Designing a nanobody against a Pleistophoridae glutathione peroxidase

Target, glutathione peroxidase from Pleistophoridae: MARKVSDEFYALSAKDMNGNDYKFEKLRDNVVLIINSATKCGFATTTFENLVALAERYHDKNLKILLFPCSQFRNQELEDSEKVRKNIERYSKEFIVFEKVDVKGENAHPVFKFLIKHLKGTITDNVKWNFTKFLIDQNGIPTKRYGPMEPVNVDDPLIEDLLADN

Starting nanobody, numbered sequentially along the chain: QVQLVESGGGLVQAGGSLRLSCAASGFIFNILAAYWYRQAPGKEREWVAAINYNGNKTRYADSVKGRFTISRDNAKNTVYLQMNSLKPEDTAVYYCNVTARLRDGLIGDYWGQGTQVTVSA

The two are predicted to dock like this:
């Protein structure tokens, strides 16, 4: 069961902002934080600032932060992908930024179909708003889903526990 | 194979206190981070508190800071929520959530079935 889920995760890929295929095999041995983002959302500044502090604390410590821009929630992402990239890069060059995707519905990106399948929501399994966060452990196992208003900051208890000696 | 059982809920008057417990059982090696969430009628489930493995890092939602305290007893695989100065707005079903490492080394996300807390005016 767990080996099958791990294999499924590492078989995934997504297009980065340059249109290149980013293979999730590159994520082996890292804790991975996956977030659907939207530049114009009211949560954006606070979330990105928290992510900067997190990336700085765990620089070279096997944490990867993956951002998937999404317009599905009140159309709050920019149309121009270059502007999205520049906005996000202003915060940190350590974030891995992907092309804009759908995260719910029939056309949801395979990454989000995987996440929803393995990390159940409270009422429905669908992503419900911008800045939903998904945490994957060092073995590719989906471990925690955080709602939009649930902070993931520099002192996140689970990220700290996973990146401590384990 | 892992079960979480919340207890300690009930009816209490505003200004009162309750202590919730979440006992984990099964083939658990240890519990990593642990959390309390709550869901009021007609509302989305919301995060309340979090605690790390060592118990030295705690986080609280703004609505409960200074009134609620999360704690844990790792020897008993049990997580607690001390709720003081309760308000009618705290009325909800309270859910325990943990990330646990199983004895085979796998990590999983586990939820309890919830315990009702009702705070009367």

All structures and outcomes here are model predictions, and none has been checked by experiment.

Round 1. The binder swaps Tyr53Lys/Asp109Glu score above the starting design. In CDR2, Lys53 keeps the backbone hydrogen bond to target Asp161, packs against that residue and adds a salt bridge to target Asp165. In CDR3, Asp109 only grazes target Thr143, whereas the longer Glu109 packs on target Leu119 and Lys144, pairs with the lysine's charge and hydrogen bonds to the Arg145 backbone. Both swaps put a charge near its opposite, so either may explain the gain. This design becomes the current lead.

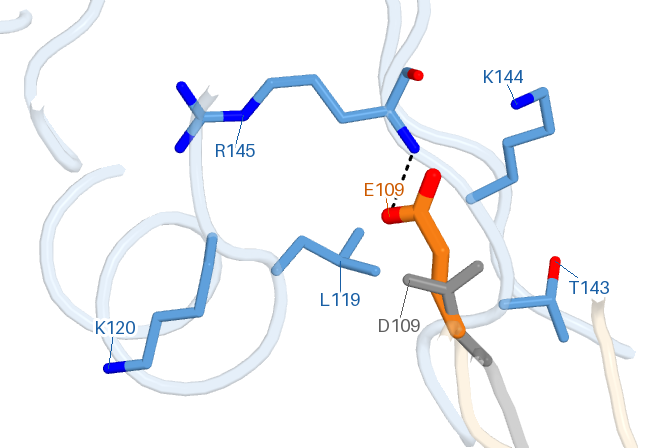
Asp109Glu near target Leu119, Lys144 and Arg145, with the old side chain in gray, the new one in orange and target residues in blue. Throughout, dashed lines are the polar contacts of just the one model drawn; the discussion ignores those that don't recur across predictions.

Round 2. Tyr35Asp/Leu106Met is predicted to be severely harmful. In the current lead, Tyr35 of CDR1 packs on target Lys144 and Pro157 and hydrogen bonds to Asp156, while Leu106 of CDR3 rests on target Ala2 and Ile141. The variant cannot be placed reliably, so its contacts are unknown. Trading an aromatic ring for a short acid near target Asp156 is a plausible cause, though Met106 may contribute.

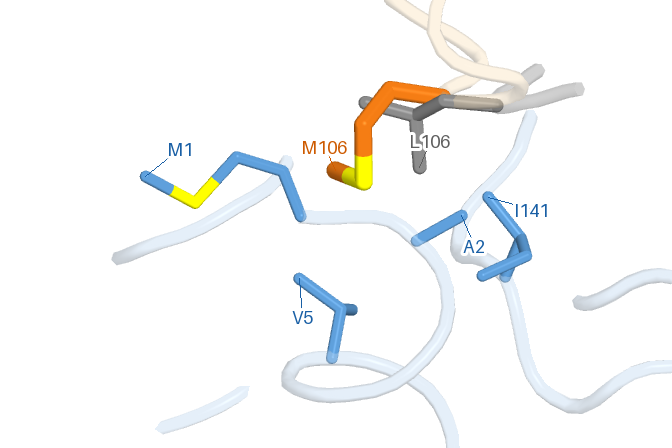
Leu106Met, shown with target Met1, Ala2, Val5 and Ile141.

Round 3. With Leu32Ile/Thr99Ile, predicted affinity rises. Thr99 in CDR3 hydrogen bonds to the backbone of target Thr143 and packs on Thr143 and Leu158. Ile99 gives up that bond and lies against target Leu158 and Lys144, whose long aliphatic stem may suit a nonpolar neighbor. In CDR1, residue 32 moves from target Leu158 to Asp161. Binder Ala33 and Lys53 lose their backbone hydrogen bonds to Asp161, but Lys53 gains a salt bridge with it. Both isoleucines join the current lead.

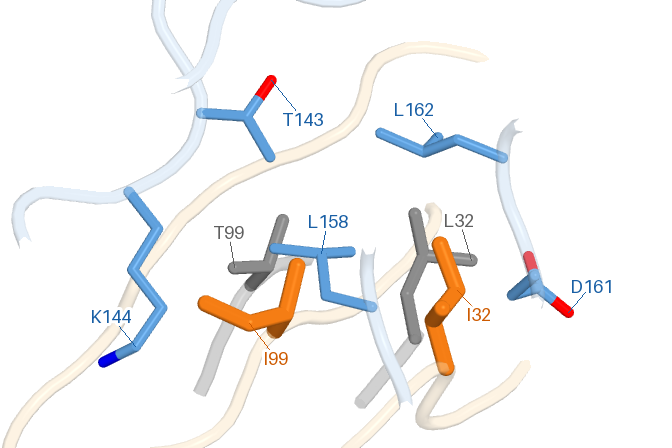
Thr99Ile and Leu32Ile beside target Thr143, Lys144, Leu158 and Asp161.

Round 4. Lys57Thr/Leu106Arg scores below the current lead. Lys57 in CDR2 forms a salt bridge with target Glu160, while the short, neutral Thr57 merely brushes target Asp155. Leu106 packs on target Ala2, which Arg106 hardly reaches. A charge pair and a nonpolar contact go together, and either loss could matter.

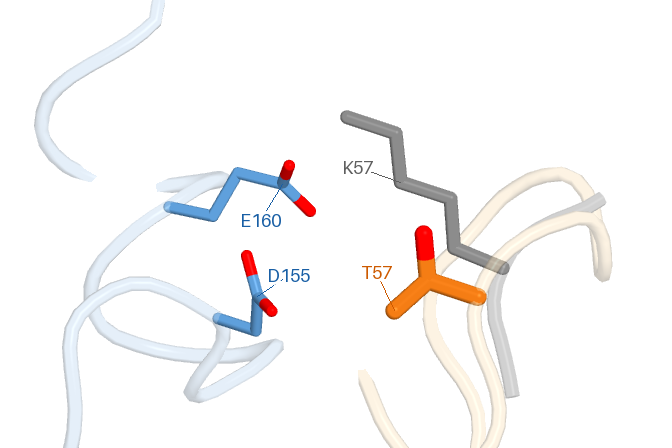
Lys57Thr with target Asp155 and Glu160.

Round 5. The CDR3 pair Ile99Val/Asp104Thr is predicted to be roughly neutral. Val99 packs on target Lys144 and Leu158 just as isoleucine does, and residue 104 has no lasting contact with the target in either form. A slightly smaller branched side chain seems acceptable at 99, but the current lead keeps Ile99 and Asp104.

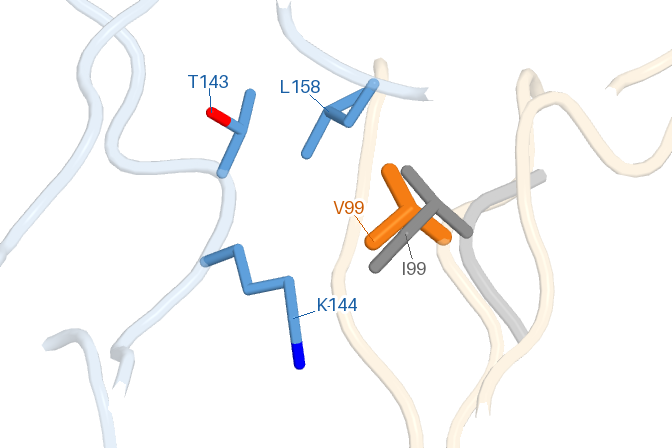
Ile99Val next to target Thr143, Lys144 and Leu158.

Round 6. Predicted affinity falls with Ile51Glu/Ile99Val. Val99 again preserves the packing on target Lys144 and Leu158, and its tolerance in round 5 points suspicion toward Glu51. Yet this CDR2 position only skims target Pro157, before and after, so the contacts do not explain the drop. Position 51 usually faces into a nanobody's core, where a charge could unsettle the loop.

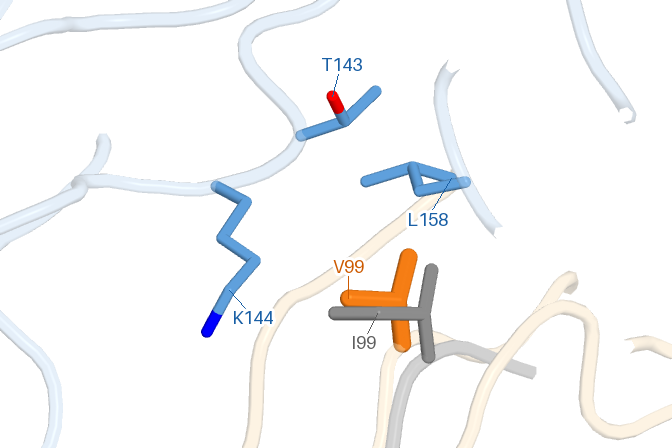
Ile99Val among target Thr143, Lys144 and Leu158.

Round 7. Leu106Ile/Glu109Tyr is predicted to be deleterious. Ile106 retains the contact with target Ala2. Tyr109 spreads over target Leu119, Thr143 and Lys144, but cannot form the salt bridge that Glu109 makes with Lys144. The likely reading is that broader packing does not replace an acid beside this lysine.

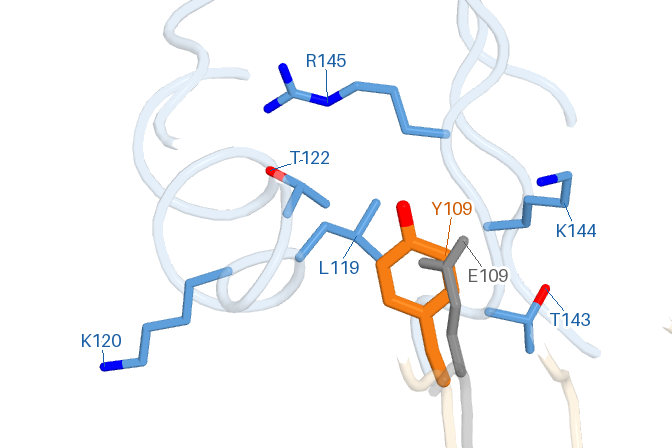
Glu109Tyr with target residues including Leu119, Thr143 and Lys144.

Round 8. Ile32Leu/Ile99Met scores far below the current lead. Leu32 sits only loosely against target Asp161 and Leu162, where Ile32 packs on Asp161. Met99 keeps target Leu158 but trades Lys144 for Thr143. Backbone hydrogen bonds to target Asp161 return, while binder Tyr35 loses its hydrogen bond to Asp156 and Lys53 its salt bridge to Asp161. Since the starting design also has Leu32, the flexible methionine may be the poorer fit, but neither swap is tested alone.

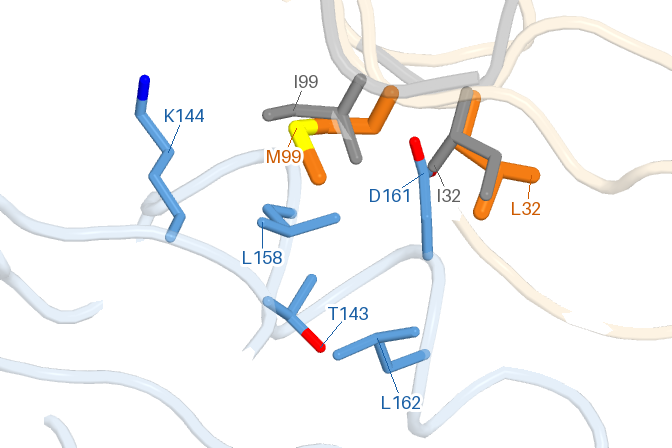
Ile99Met and Ile32Leu near target Thr143, Lys144, Leu158, Asp161 and Leu162.

Round 9. The CDR2 swaps Ile51Leu/Lys53Ser are predicted to be harmful. Leu51 remains as marginal to target Pro157 as isoleucine is. Ser53 has neither the length nor the charge to keep the lysine's salt bridge with target Asp161. That is the visible loss, although an internal effect of Leu51 remains possible.

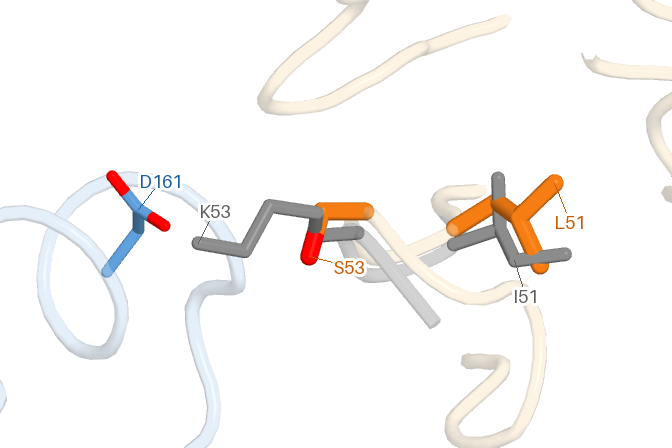
Lys53Ser and Ile51Leu, drawn with target Asp161.

Round 10. Ile51Lys/Arg59His makes predicted affinity fall sharply. In CDR2, His59 still packs on target Asp155, but offers a hydrogen bond where arginine makes a salt bridge. Lys51 stays at the fringe of target Pro157. Binder Tyr35, Ala50 and Leu106 also lose contacts with target Asp156, Pro157 and Ala2, respectively. The lost charge pair, a disturbed CDR2, or both could be responsible.

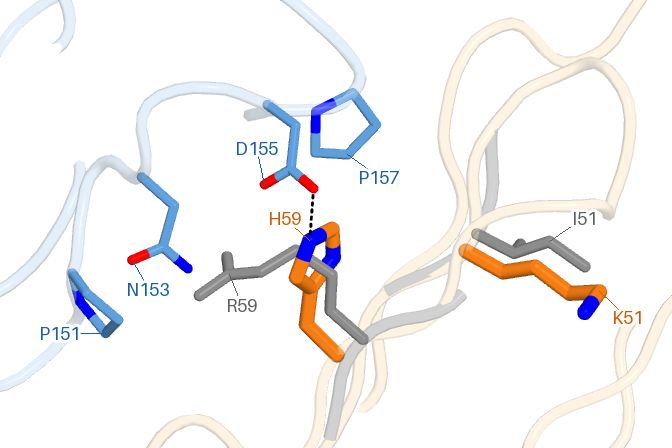
Arg59His and Ile51Lys with target Pro151, Asn153, Asp155 and Pro157.

Round 11. Ala33Tyr/Glu109Asn is predicted to be strongly deleterious. In CDR1, Tyr33 keeps alanine's contacts with target Pro157 and Leu158 and adds packing and a hydrogen bond to Asp161. However, binder Ile32 and Tyr35 come away from target Asp161 and Pro157, which suggests crowding by the new ring. Asn109 also exchanges the packing and salt bridge with target Lys144 for a hydrogen bond to the Thr143 backbone.

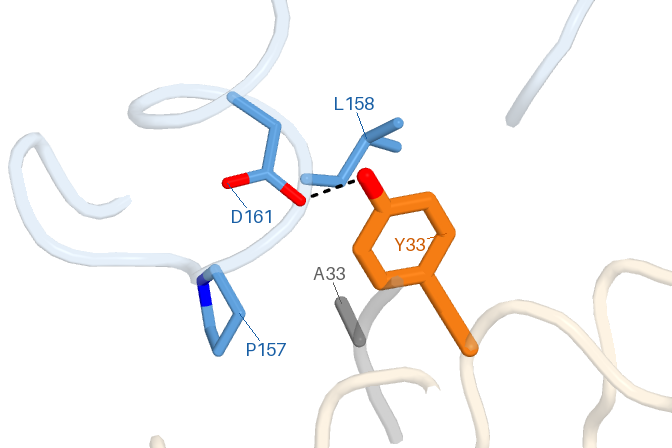
Ala33Tyr against target Pro157, Leu158 and Asp161.

Round 12. Asn52Trp/Glu109Gln scores far below the current lead. Asn52 in CDR2 scarcely meets target Pro157, whereas Trp52 covers Asp155, Asp156 and Pro157 and hydrogen bonds to Glu160 and the Asp155 backbone. This may come at its neighbors' expense, as binder Tyr35, Ala50 and Arg59 lose contacts with the same stretch. Gln109, similar to glutamate in size but uncharged, leaves target Lys144 for Thr143. Added contacts at one position need not improve the whole interface.

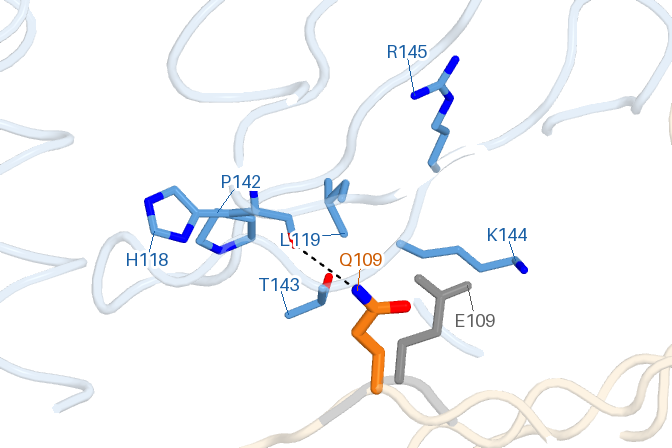
Glu109Gln with target residues including Leu119, Thr143, Lys144 and Arg145.

Round 13. Predicted affinity falls steeply with Asn52Ile/Ile99Leu, and the binder shifts on the target. Ile52 packs on target Pro157, Leu158 and Asp161, while binder Ala33 loses Pro157 and Leu158, and Ile32 loses Asp161. Leu99 holds target Lys144 but not Leu158. Ile52 may be displacing CDR1, or leucine's different branching may fit poorly at 99.

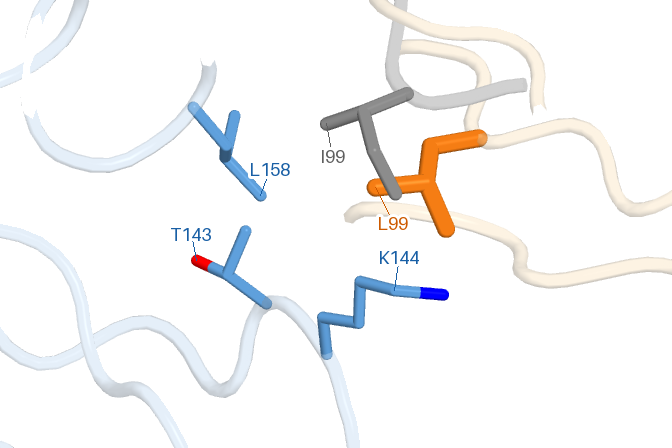
Ile99Leu beside target Thr143, Lys144 and Leu158.

Round 14. Tyr35Asp/Arg59Lys is predicted to be very harmful, and no trustworthy binding arrangement emerges. In the current lead, Tyr35 packs on target Lys144 and Pro157 and hydrogen bonds to Asp156 and the Leu158 backbone, while Arg59 pairs with target Asp155. Lys59 preserves the positive charge, and Asp35 is shared with the similar collapse in round 2, so the aspartate is the likelier cause.

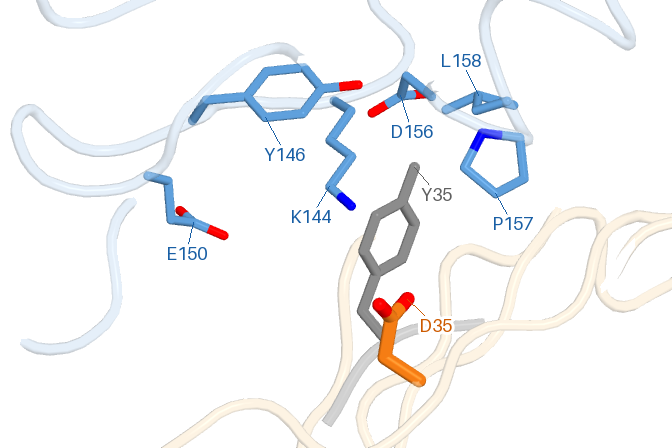
Tyr35Asp with target residues including Lys144, Asp156, Pro157 and Leu158.

Round 15. Tyr35Ala/Lys57Arg scores below the current lead. Arg57 keeps the salt bridge to target Glu160 and adds packing there, but Ala35 makes no persistent target contact. The binder shifts, and its Ile32, Ala33 and Trp47 lose target Asp161, Pro157 and Pro151, respectively. Tyr35 therefore appears to anchor the binder. The drop is milder than in either Asp35 variant, suggesting that an acid here costs more than an empty space.

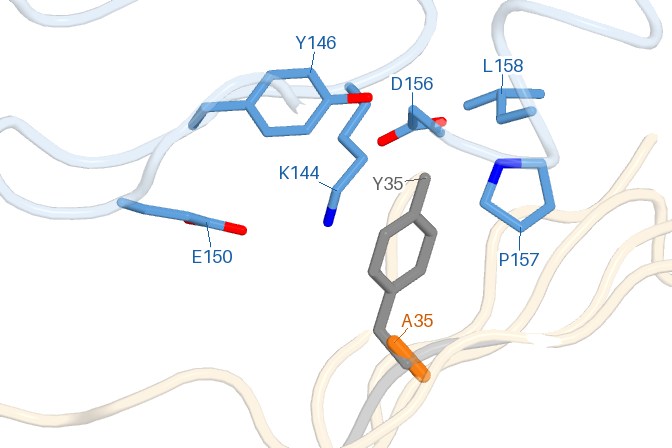
Tyr35Ala with target residues including Lys144, Asp156, Pro157 and Leu158.

Round 16. Asn30Arg/Glu109Asp is predicted to be beneficial. Residue 30 in CDR1 has no stable target contact as either asparagine or arginine. Asp109, the starting residue restored, packs on target Lys144 and hydrogen bonds to the Arg145 backbone, without glutamate's salt bridge. Binder Ile32 moves from target Asp161 to Leu158, and Tyr35 packs on Asp156 instead of Pro157. These contacts do not clearly explain the gain, but they suggest that the salt bridge at 109 is dispensable. Both swaps enter the current lead.

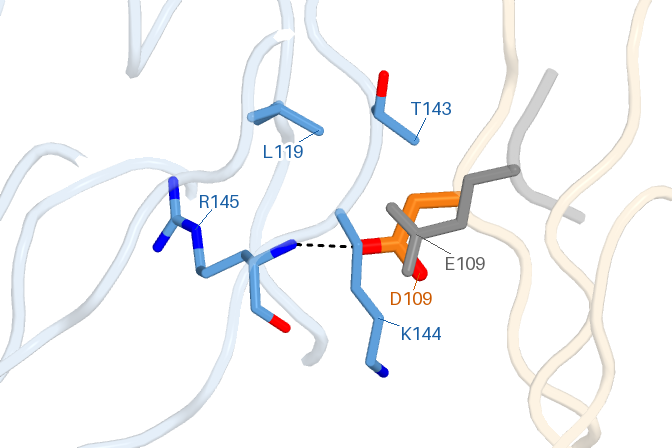
Glu109Asp near target Leu119, Thr143, Lys144 and Arg145.

The design from round 16 is the best overall. It differs from the start by Asn30Arg/Leu32Ile/Tyr53Lys/Thr99Ile, scores far above it and has a confidently predicted interface.

Final nanobody: QVQLVESGGGLVQAGGSLRLSCAASGFIFRIIAAYWYRQAPGKEREWVAAINKNGNKTRYADSVKGRFTISRDNAKNTVYLQMNSLKPEDTAVYYCNVIARLRDGLIGDYWGQGTQVTVSA

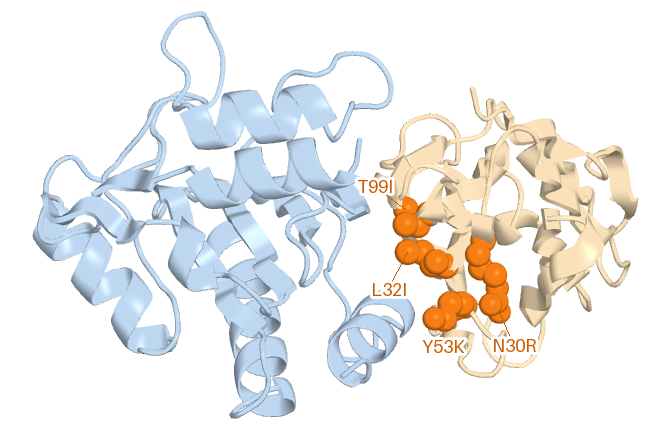
The final complex, with the target in pale blue, the binder in pale orange and side chains that differ from the start as orange spheres.

The predictions favor a binder centered on target Lys144 and the stretch from Asp155 to Asp161. Binder Tyr35 spans the two, packing on Lys144 and hydrogen bonding to Asp156, while binder Tyr37 and Asn97 hydrogen bond to Lys144. Position 99 appears to need a beta-branched nonpolar side chain, isoleucine or valine, against target Lys144 and Leu158. Binder Ile32 and Ala33 also rest on Leu158, and Leu106 covers the target's N-terminus.

The target's Asp155, Glu160 and Asp161 seem best met by positive side chains in CDR2, where the best design has Lys53, Lys57 and Arg59. At binder position 109, the predictions favor an acid beside target Lys144, with or without a salt bridge.

They disfavor designs that remove Tyr35, especially for aspartate, enlarge Ala33 or Asn52, replace Ile51, put methionine or leucine at 99, or drop the charges at 53, 57, 59 or 109. Because every swap is tested with a partner, these preferences are inferences, best supported where a pattern repeats, as at positions 35 and 109.